# Interface mutations in an antibody Fv against ribosomal protein uS17

Small ribosomal subunit protein uS17 from Gammaproteobacteria presents a chemically mixed site. Long, flexible lysines and arginines lie among glutamates and nonpolar side chains, so a binder must accommodate both signs of charge while packing against strands and loops. All structures and outcomes here are computed, not measured, with each effect derived by comparing predicted interfaces.

Target sequence: MSESEKKIRTVTGRVVSAKGEKSVTVSVERLVPHALYGKITRKTTKVRAHDEQGDASEGDLVVLTPSRPMSKSKSWQVLKVVEKAPV

Starting Fv: VH: EVQLLESGGGVVQPGGSLRLSCAASGFSFILYEMNWVRQAPGRGLEWVSAIGPDPDVTYYADSVKGRFTISRDNSKNTLYLQMNSLRAEDTAVYYCAKETPLEFGGYFYSLIDYWGQGTLVTVSS VL: DIVMTQSPLSLPVTPGEPASISCRSSQSLLDSNGYNLLDWYLQKPGQSPQLLIYLASNRFSGVPDRFSGSGSGTDFTLKISRVEAEDVGVYYCMQNLEMPLTFGQGTRLEIK

Backbone model:
Amino acid sequence: MSESEKKIRTVTGRVVSAKGEKSVTVSVERLVPHALYGKITRKTTKVRAHDEQGDASEGDLVVLTPSRPMSKSKSWQVLKVVEKAPV
Amino acid sequence: EVQLLESGGGVVQPGGSLRLSCAASGFSFILYEMNWVRQAPGRGLEWVSAIGPDPDVTYYADSVKGRFTISRDNSKNTLYLQMNSLRAEDTAVYYCAKETPLEFGGYFYSLIDYWGQGTLVTVSS
Amino acid sequence: DIVMTQSPLSLPVTPGEPASISCRSSQSLLDSNGYNLLDWYLQKPGQSPQLLIYLASNRFSGVPDRFSGSGSGTDFTLKISRVEAEDVGVYYCMQNLEMPLTFGQGTRLEIK
């Protein structure tokens, strides 16, 4: 019997600000249906994310995960820094 | 415009190896999870493997675990599938597919929204 | 693994007739947020698959409104209200709840 593997939902984006204590602002791109007509549009938005380890700096590429399973998409945490900003 | 172009398919004998490539353009490749999906001739679709924006995060179908290795080179915008110990049942068209985040109802999901044209792998004695 | 079962596997239709395709999953596809992680794809002859319906009932960009999806839990339906010649191809349902991602066997829609 094959075991299934739970998929962790994440988004990836660039840190645009790391000025807060253990808090970063990340620019993410995603598809969003239009509220009235349901048409898919591509949007880039800034989300706040908790950076418990303090590893993320401005310009870094980070993977974000929702802080709580039932929360709306406004509560994020940094899961991993996957690329440091170029020097 | 998004483009995905698979290559590296061909005819090999059982037990042989091939490396597939998928050249990506028209989007910021490093941001997206990528998938390989295959389709045996005259048959349905079968998911094969996925790799996250973090190249260390990989997933495999049981039928290919230990034989196939997915990888990516984000500096070249290229996805790879190294296929070893090939078997007749691996004969298929192999598609590269892009997975894109979707915000819906205030939650994040994902869609496989673009597929390449495919590359044929034939494993024949 | 979540097994996806489609019916019928072959669906001959006359242009202008409605069509209905069933997809059943071995486990509920309803997530903790109340959404069903079931997508529908069309593969036209000689082409790659293209996304039609996401999250059970939502049309993807550019998909005509004659296509609709419905269902919840383990039972899902794709309907085409008036089949056109360009709708010919193989339709697949796919679950995106758990890895591995799994597809139905496909439903081949043909003009008779």
């Amino acid at each position: 019997m094959s075991e299934s593997e739970k998929k962790i939902r994440t988004v990836t984006g660039r840190v645009v600000s790391a000025k807060g204590e253990k808090s970063v602002t990340v620019s993410v791109e995603r598809l969003v249906p239009h509220a009235l007509y349901g048409k898919i549009t591509r949007k880039t938005t800034k989300v706040r994310a908790h950076d418990e380890q303090g590893d993320a700096s401005e310009g870094d590429l980070v993977v974000l995960t929702p802080s709580r399973p039932m929360s709306k998409s406004k509560s994020w945490q940094v899961l991993k820094v996957v690329e440091k900003a170029p020097v | 415009e998004v483009q995905l172009l698979e290559s590296g398919g061909g005819v090999v004998q059982p037990g042989g190896s091939l490396r597939l490539s998928c050249a990506a353009s028209g989007f910021s490749f490093i941001l997206y999870e990528m998938n390989w999906v295959r389709q045996a001739p005259g048959r349905g679709l079968e998911w094969v493997s996925a790799i996250g924006p973090d190249p260390d995060v990989t997933y495999y179908a049981d039928s290919v675990k230990g034989r196939f290795t997915i990888s990516r080179d984000n500096s070249k915008n290229t996805l790879y599938l190294q296929m070893n110990s090939l078997r007749a049942e691996d004969t298929a068209v192999y598609y590269c597919a892009k997975e894109t985040p979707l915000e819906f109802g205030g939650y994040f999901y994902s869609l496989i929204d673009y597929w390449g044209q495919g590359t044929l792998v034939t494993v024949s004695s | 693994d979540i097994v996806m079962t489609q019916s019928p596997l072959s669906l001959p239709v006359t242009p202008g007739e409605p069509a209905s395709i069933s997809c059943r999953s071995s486990q509920s596809l309803l997530d903790s947020n109340g959404y069903n992680l079931l997508d529908w794809y069309l593969q036209k002859p000689g082409q790659s698959p293209q996304l039609l319906i996401y999250l059970a009932s939502n049309r993807f960009s550019g998909v005509p409104d004659r296509f609709s999806g419905s269902g919840s839990g383990t039972d899902f339906t794709l309907k085409i209200s008036r089949v056109e010649a360009e709708d010919v191809g193989v339709y697949y349902c796919m679950q995106n709840l758990e890895m591995p991602l799994t597809f139905g066997q496909g439903t081949r829609l043909e003009i008779k």

Numbering is sequential along each chain. Binder residues are marked VH or VL, and unmarked residues belong to the target. In the starting model, CDR-H3 lies along target Arg30 and Leu31, CDR-H1 and CDR-H2 meet the surface around Thr12, and CDR-L3 follows the target's N-terminal segment. This design is the first lead.

1. The variant with VH Leu31→Thr and VL Met99→Glu is dropped, as it is predicted to bind worse. In the lead, VH Leu31 of CDR-H1 rests against Thr12, while VL Met99 of CDR-L3 contacts Glu5 and Lys7 and forms a backbone hydrogen bond with Glu5. The variant cannot be placed reliably on the target, so its contacts offer no explanation.

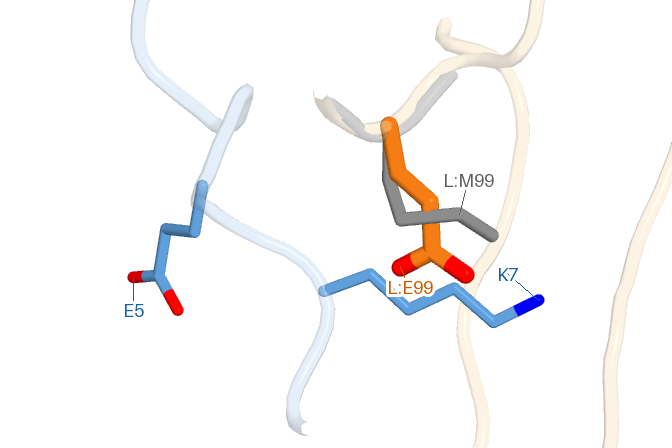
VL Met99→Glu is shown beside Glu5 and Lys7, with the old side chain gray, the new one orange and target residues blue. The close-ups each come from a single predicted structure, whose polar contacts are dashed; some don't hold up in repeat predictions, and the text doesn't count them.

2. For VH Glu33→Gln with VL Met99→Glu, the prediction is likely no change, and the lead stands. Neutralizing VH Glu33 in CDR-H1 removes its salt bridge to Lys7, while VL Glu99 keeps the Glu5 backbone bond and the Lys7 contact. New hydrogen bonds, from VH Ser110 to Lys7 and from the VH Gly105 backbone to Lys72, may compensate.

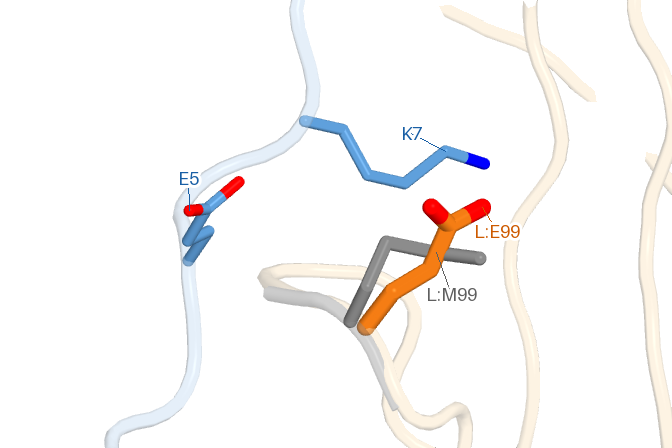
VL Met99→Glu is shown with target Glu5 and Lys7.

3. Against the current lead, VH Ile30→Val with VH Phe108→Tyr wins on predicted affinity, and both mutations are carried forward. The smaller valine in CDR-H1 still meets Leu61. The CDR-H3 tyrosine retains the ring's contacts with Val11, Arg30 and Trp76 but leaves Ser73. The VH Gly105 and VH Ser110 hydrogen bonds appear again, though they accompanied no net gain in variant 2. Neither mutation can be credited alone.

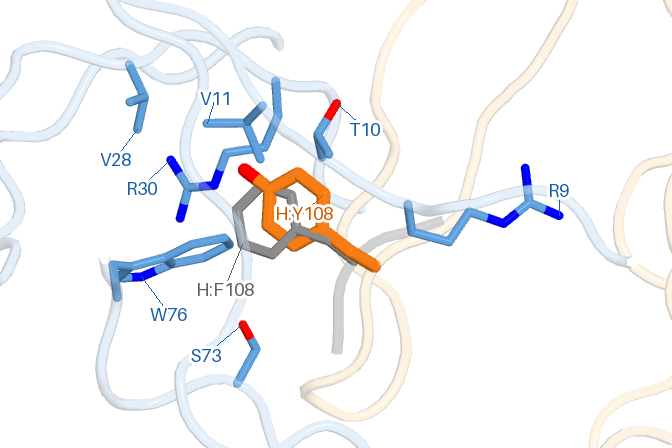
VH Phe108→Tyr is shown among target Arg9, Thr10, Val11, Val28, Arg30, Ser73 and Trp76.

4. VH Leu31→Asn with VL Pro100→Trp is flagged as probably far looser than the current lead in the model, and is discarded. The first mutation puts a polar amide where leucine covered Thr12. The second puts a bulky ring in place of a CDR-L3 proline that had no consistent target contact. No dependable binding geometry emerges, leaving their separate effects unresolved.

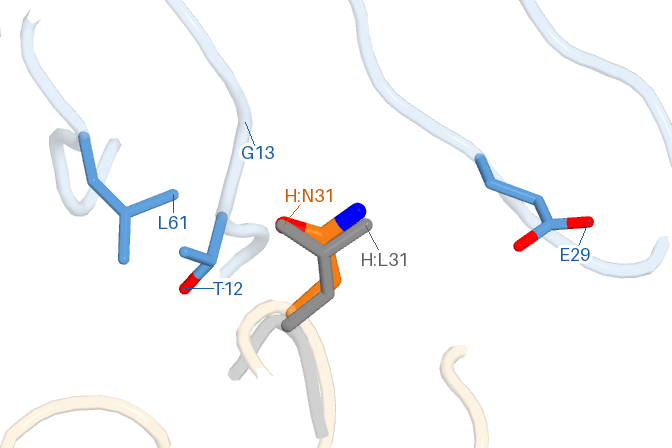
VH Leu31→Asn is shown with target Thr12, Gly13, Glu29 and Leu61.

5. The VH Gly106→Ile variant brings no clear gain or loss in predicted binding and is not adopted. This CDR-H3 position gives up its backbone bond with Ser73, and the isoleucine only grazes Lys74. VH Gly105 and VH Tyr107 lose their hold on Lys72, while VH Tyr108 gains contact with Lys74. The loop appears able to trade these contacts at little cost.

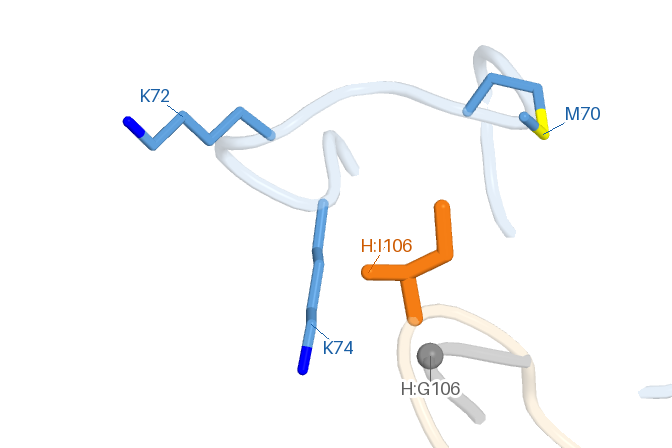
VH Gly106→Ile is shown with target Met70, Lys72 and Lys74.

6. In short, VL Met99→His likely improves modelled binding, and it joins the lead. Histidine makes the same backbone bond with Glu5 and lies against Lys7 as methionine did, so the contacts do not explain the gain. A polar ring may simply suit these charged surroundings better than a flexible, nonpolar chain.

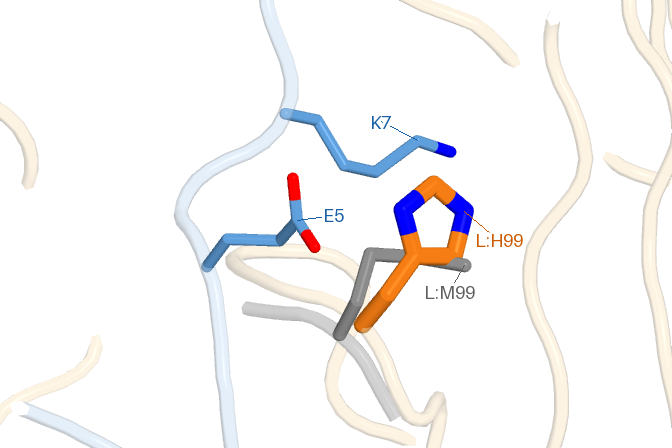
VL Met99→His is shown with target Glu5 and Lys7.

7. Compared with the current lead, VH Leu31→Asn alone loses heavily on predicted affinity and is rejected. Leucine sat firmly against Thr12, whereas asparagine only brushes Thr12, Gly13 and Leu61. In CDR-H3, VH Pro101 loses contact with Arg30, and VH Lys98 comes near the like-charged Arg42. Leucine's nonpolar bulk probably helps seat the heavy chain, and its loss could also account for variant 4.

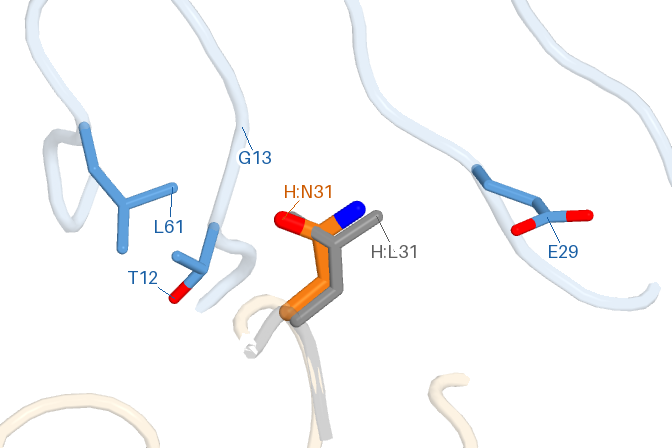
VH Leu31→Asn is shown beside target Thr12, Gly13, Glu29 and Leu61.

8. VH Gly106→Gln with VL His99→Glu is predicted to be probably much looser than the current lead, which stays. The glutamine loses the Ser73 backbone bond and merely skims Met70, Ser71 and Ser73. VL Glu99 loses the Glu5 backbone bond and scarcely reaches Lys7, and neighboring VL Glu98 parts from Glu5. Repulsion from Glu5 is possible, but VL Glu99 kept that bond in variant 2, so charge alone is an insufficient explanation.

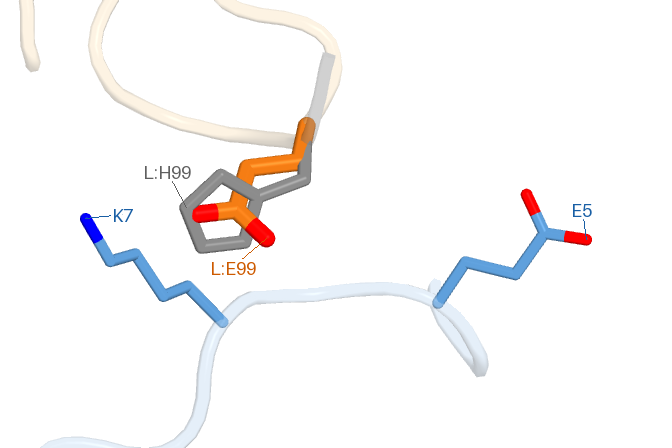
VL His99→Glu is shown with target Glu5 and Lys7.

9. The variant combining VH Gly105→Gln, VL Leu97→Glu and VL Glu98→Asp is kept as the new lead, with better predicted binding. In CDR-L3, VL Glu97 preserves the backbone bond with Lys7 and adds a salt bridge to Lys6. The shorter VL Asp98 retains the Ser4 hydrogen bond and contact with Ser4 and Glu5, but no longer meets Lys6. In CDR-H3, VH Gln105 turns a marginal contact with Lys72 into a hydrogen bond through its own backbone. The new charge pair plausibly contributes, although no mutation is isolated.

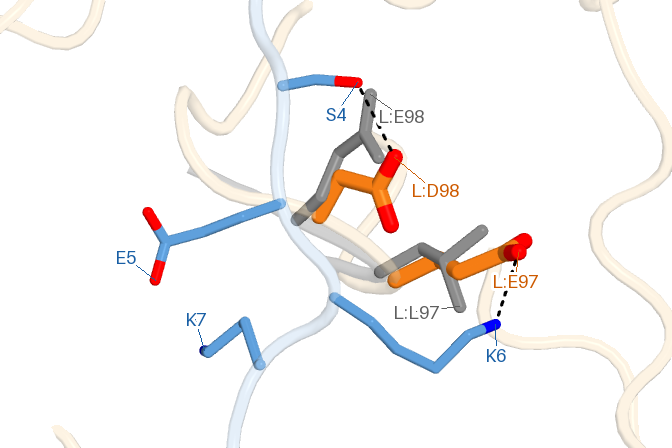
VL Glu98→Asp and VL Leu97→Glu are shown with target Ser4, Glu5, Lys6 and Lys7.

10. For VL Tyr54→Arg with VL Leu101→Pro, the expected result is much worse binding, and neither is retained. In the lead, the framework tyrosine lies against Ile40 and the CDR-L3 leucine against Lys7. The variant's placement is too uncertain to assign contacts. Arginine may be a poor partner for nonpolar Ile40, and proline may distort the loop.

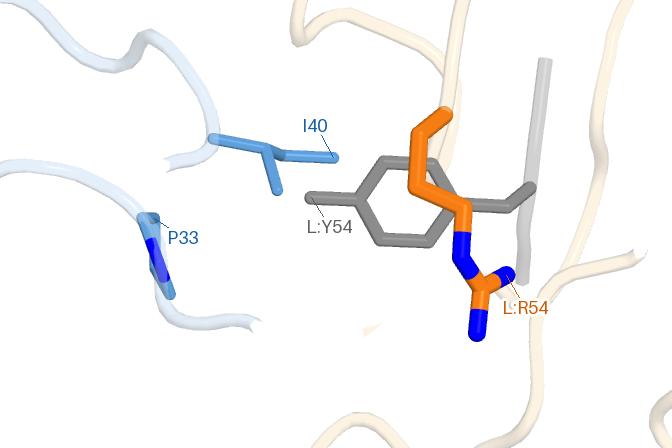
VL Tyr54→Arg is shown with target Pro33 and Ile40.

11. Against the current lead, VH Asp56→Gly ties on computed affinity and is set aside. Its CDR-H2 salt bridge to Lys80 disappears, while VH Leu102 gains contact with Pro33 and VH Tyr109 with Arg9. The bridge may be dispensable because VH Asp54 also pairs with Lys80.

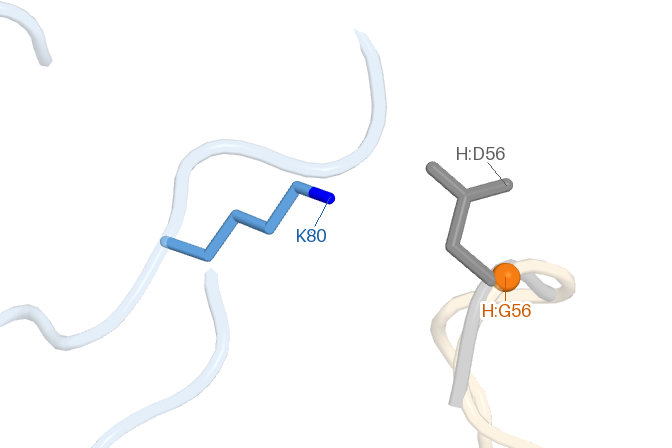
VH Asp56→Gly is shown with target Lys80.

12. VL Leu37→Ile is probably indistinguishable from the current lead in predicted binding and is not taken up. Either isomer at this CDR-L1 position makes only glancing contact with Arg9. VH Gln105 loses its bond to Lys72 and VH Tyr107 leaves Ser71 and Lys72, suggesting that these contacts contribute little.

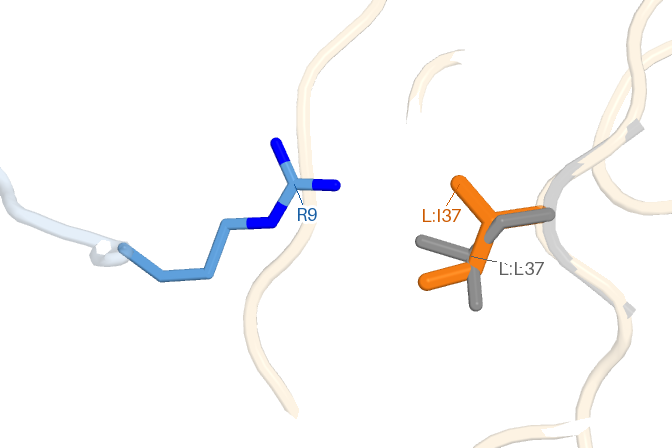
VL Leu37→Ile is shown with target Arg9.

13. The variant with VH Leu31→Tyr and VH Tyr109→Leu is dropped for weaker predicted binding. VH Tyr31 keeps Thr12 and spreads onto Gly13, Arg14 and Leu61, but lacks the leucine's contact with Glu29. In CDR-H3, VH residue 109 hardly touches Arg9 in either form. VH Asp62 gains a hydrogen bond to Ser2, and VH Gln105 loses its bond to Lys72. Broader contact need not mean a better fit, though either mutation could be responsible.

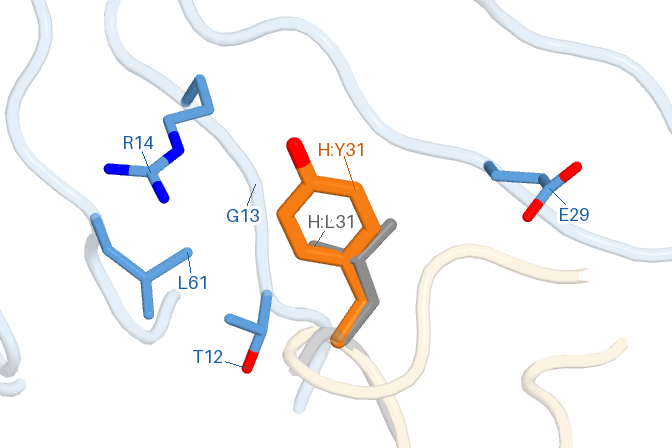
VH Leu31→Tyr is shown with target Thr12, Gly13, Arg14, Glu29 and Leu61.

14. In brief, VL Ser32→Asn likely leaves modelled binding unchanged, and the lead stands. The CDR-L1 serine only just reaches Met70, and asparagine finds no lasting partner. VH Tyr107 also loses Ser71. The mutated position seems peripheral to the interface.

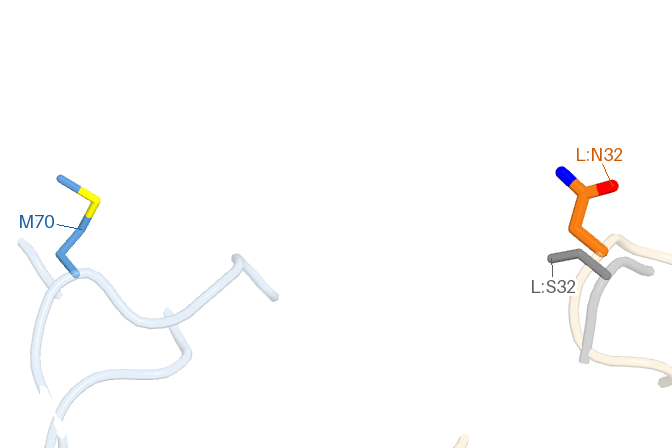
VL Ser32→Asn is shown with target Met70.

15. Set against the current lead, the reversion VH Tyr108→Phe ties on predicted affinity, so tyrosine stays. Without the hydroxyl, the ring loses its hydrogen bond and packing with Arg30, keeps Trp76, and settles against Arg9, Thr10 and Val11. Elsewhere, CDR-H3 gains contacts with Pro33 and Arg9 and loses others with Ser71 and Lys72. The tie hints that VH Val30 mattered in variant 3, although the surrounding sequence has since changed.

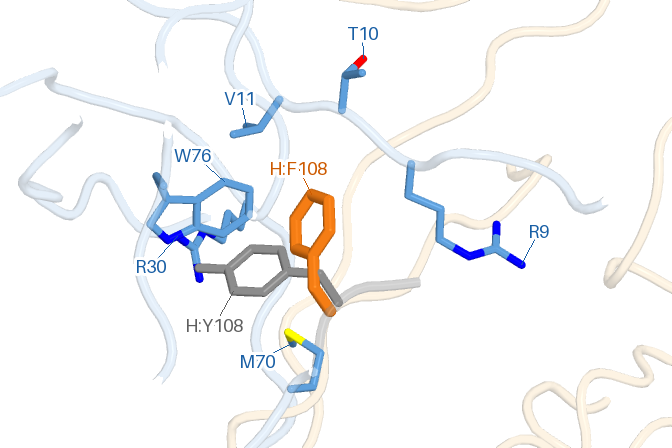
VH Tyr108→Phe is shown among target Arg9, Thr10, Val11, Arg30, Met70 and Trp76.

The best design overall is variant 9, which is predicted to bind far better than the start. It carries VH Ile30→Val, VH Gly105→Gln, VH Phe108→Tyr, VL Leu97→Glu, VL Glu98→Asp and VL Met99→His.

Final Fv: VH: EVQLLESGGGVVQPGGSLRLSCAASGFSFVLYEMNWVRQAPGRGLEWVSAIGPDPDVTYYADSVKGRFTISRDNSKNTLYLQMNSLRAEDTAVYYCAKETPLEFQGYYYSLIDYWGQGTLVTVSS VL: DIVMTQSPLSLPVTPGEPASISCRSSQSLLDSNGYNLLDWYLQKPGQSPQLLIYLASNRFSGVPDRFSGSGSGTDFTLKISRVEAEDVGVYYCMQNEDHPLTFGQGTRLEIK

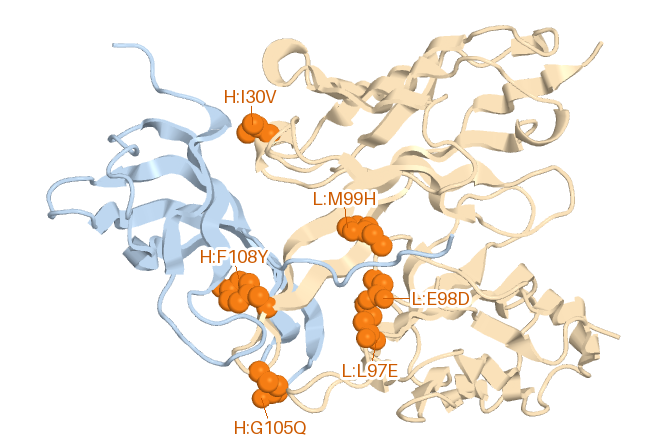
The final complex is shown with the target pale blue, the binder pale orange and side chains that differ from the start as orange spheres.

The predictions favor a binder that pairs with the target's backbone and surrounds that pairing with well-fitted side chains. In CDR-H3, VH Pro101 and VH Glu103 bond to the backbone of target Leu31, and the glutamate also pairs with Arg30, although neither position is varied here. An aromatic ring at VH 108 covers Trp76, with tyrosine and phenylalanine serving about equally. In CDR-H1, the preference is for leucine at VH 31 against Thr12, beside a small branched residue at VH 30 against Leu61.

Along the target's N-terminal segment, the favored CDR-L3 has histidine at VL 99, the only individually isolated gain. It also has glutamate at VL 97 facing Lys6 and aspartate at VL 98 facing Ser4, which are favored as a group with VH Gln105. VH Asp56, VL Ser32 and the contacts around Lys72 appear to matter less.

The clearest thing to avoid is asparagine at VH 31, and threonine and tyrosine there also occur only in variants with weaker predicted binding. On the less certain evidence of paired mutations, the predictions also discourage trading VL His99 for glutamate, placing arginine at VL 54 against Ile40, and introducing proline at VL 101.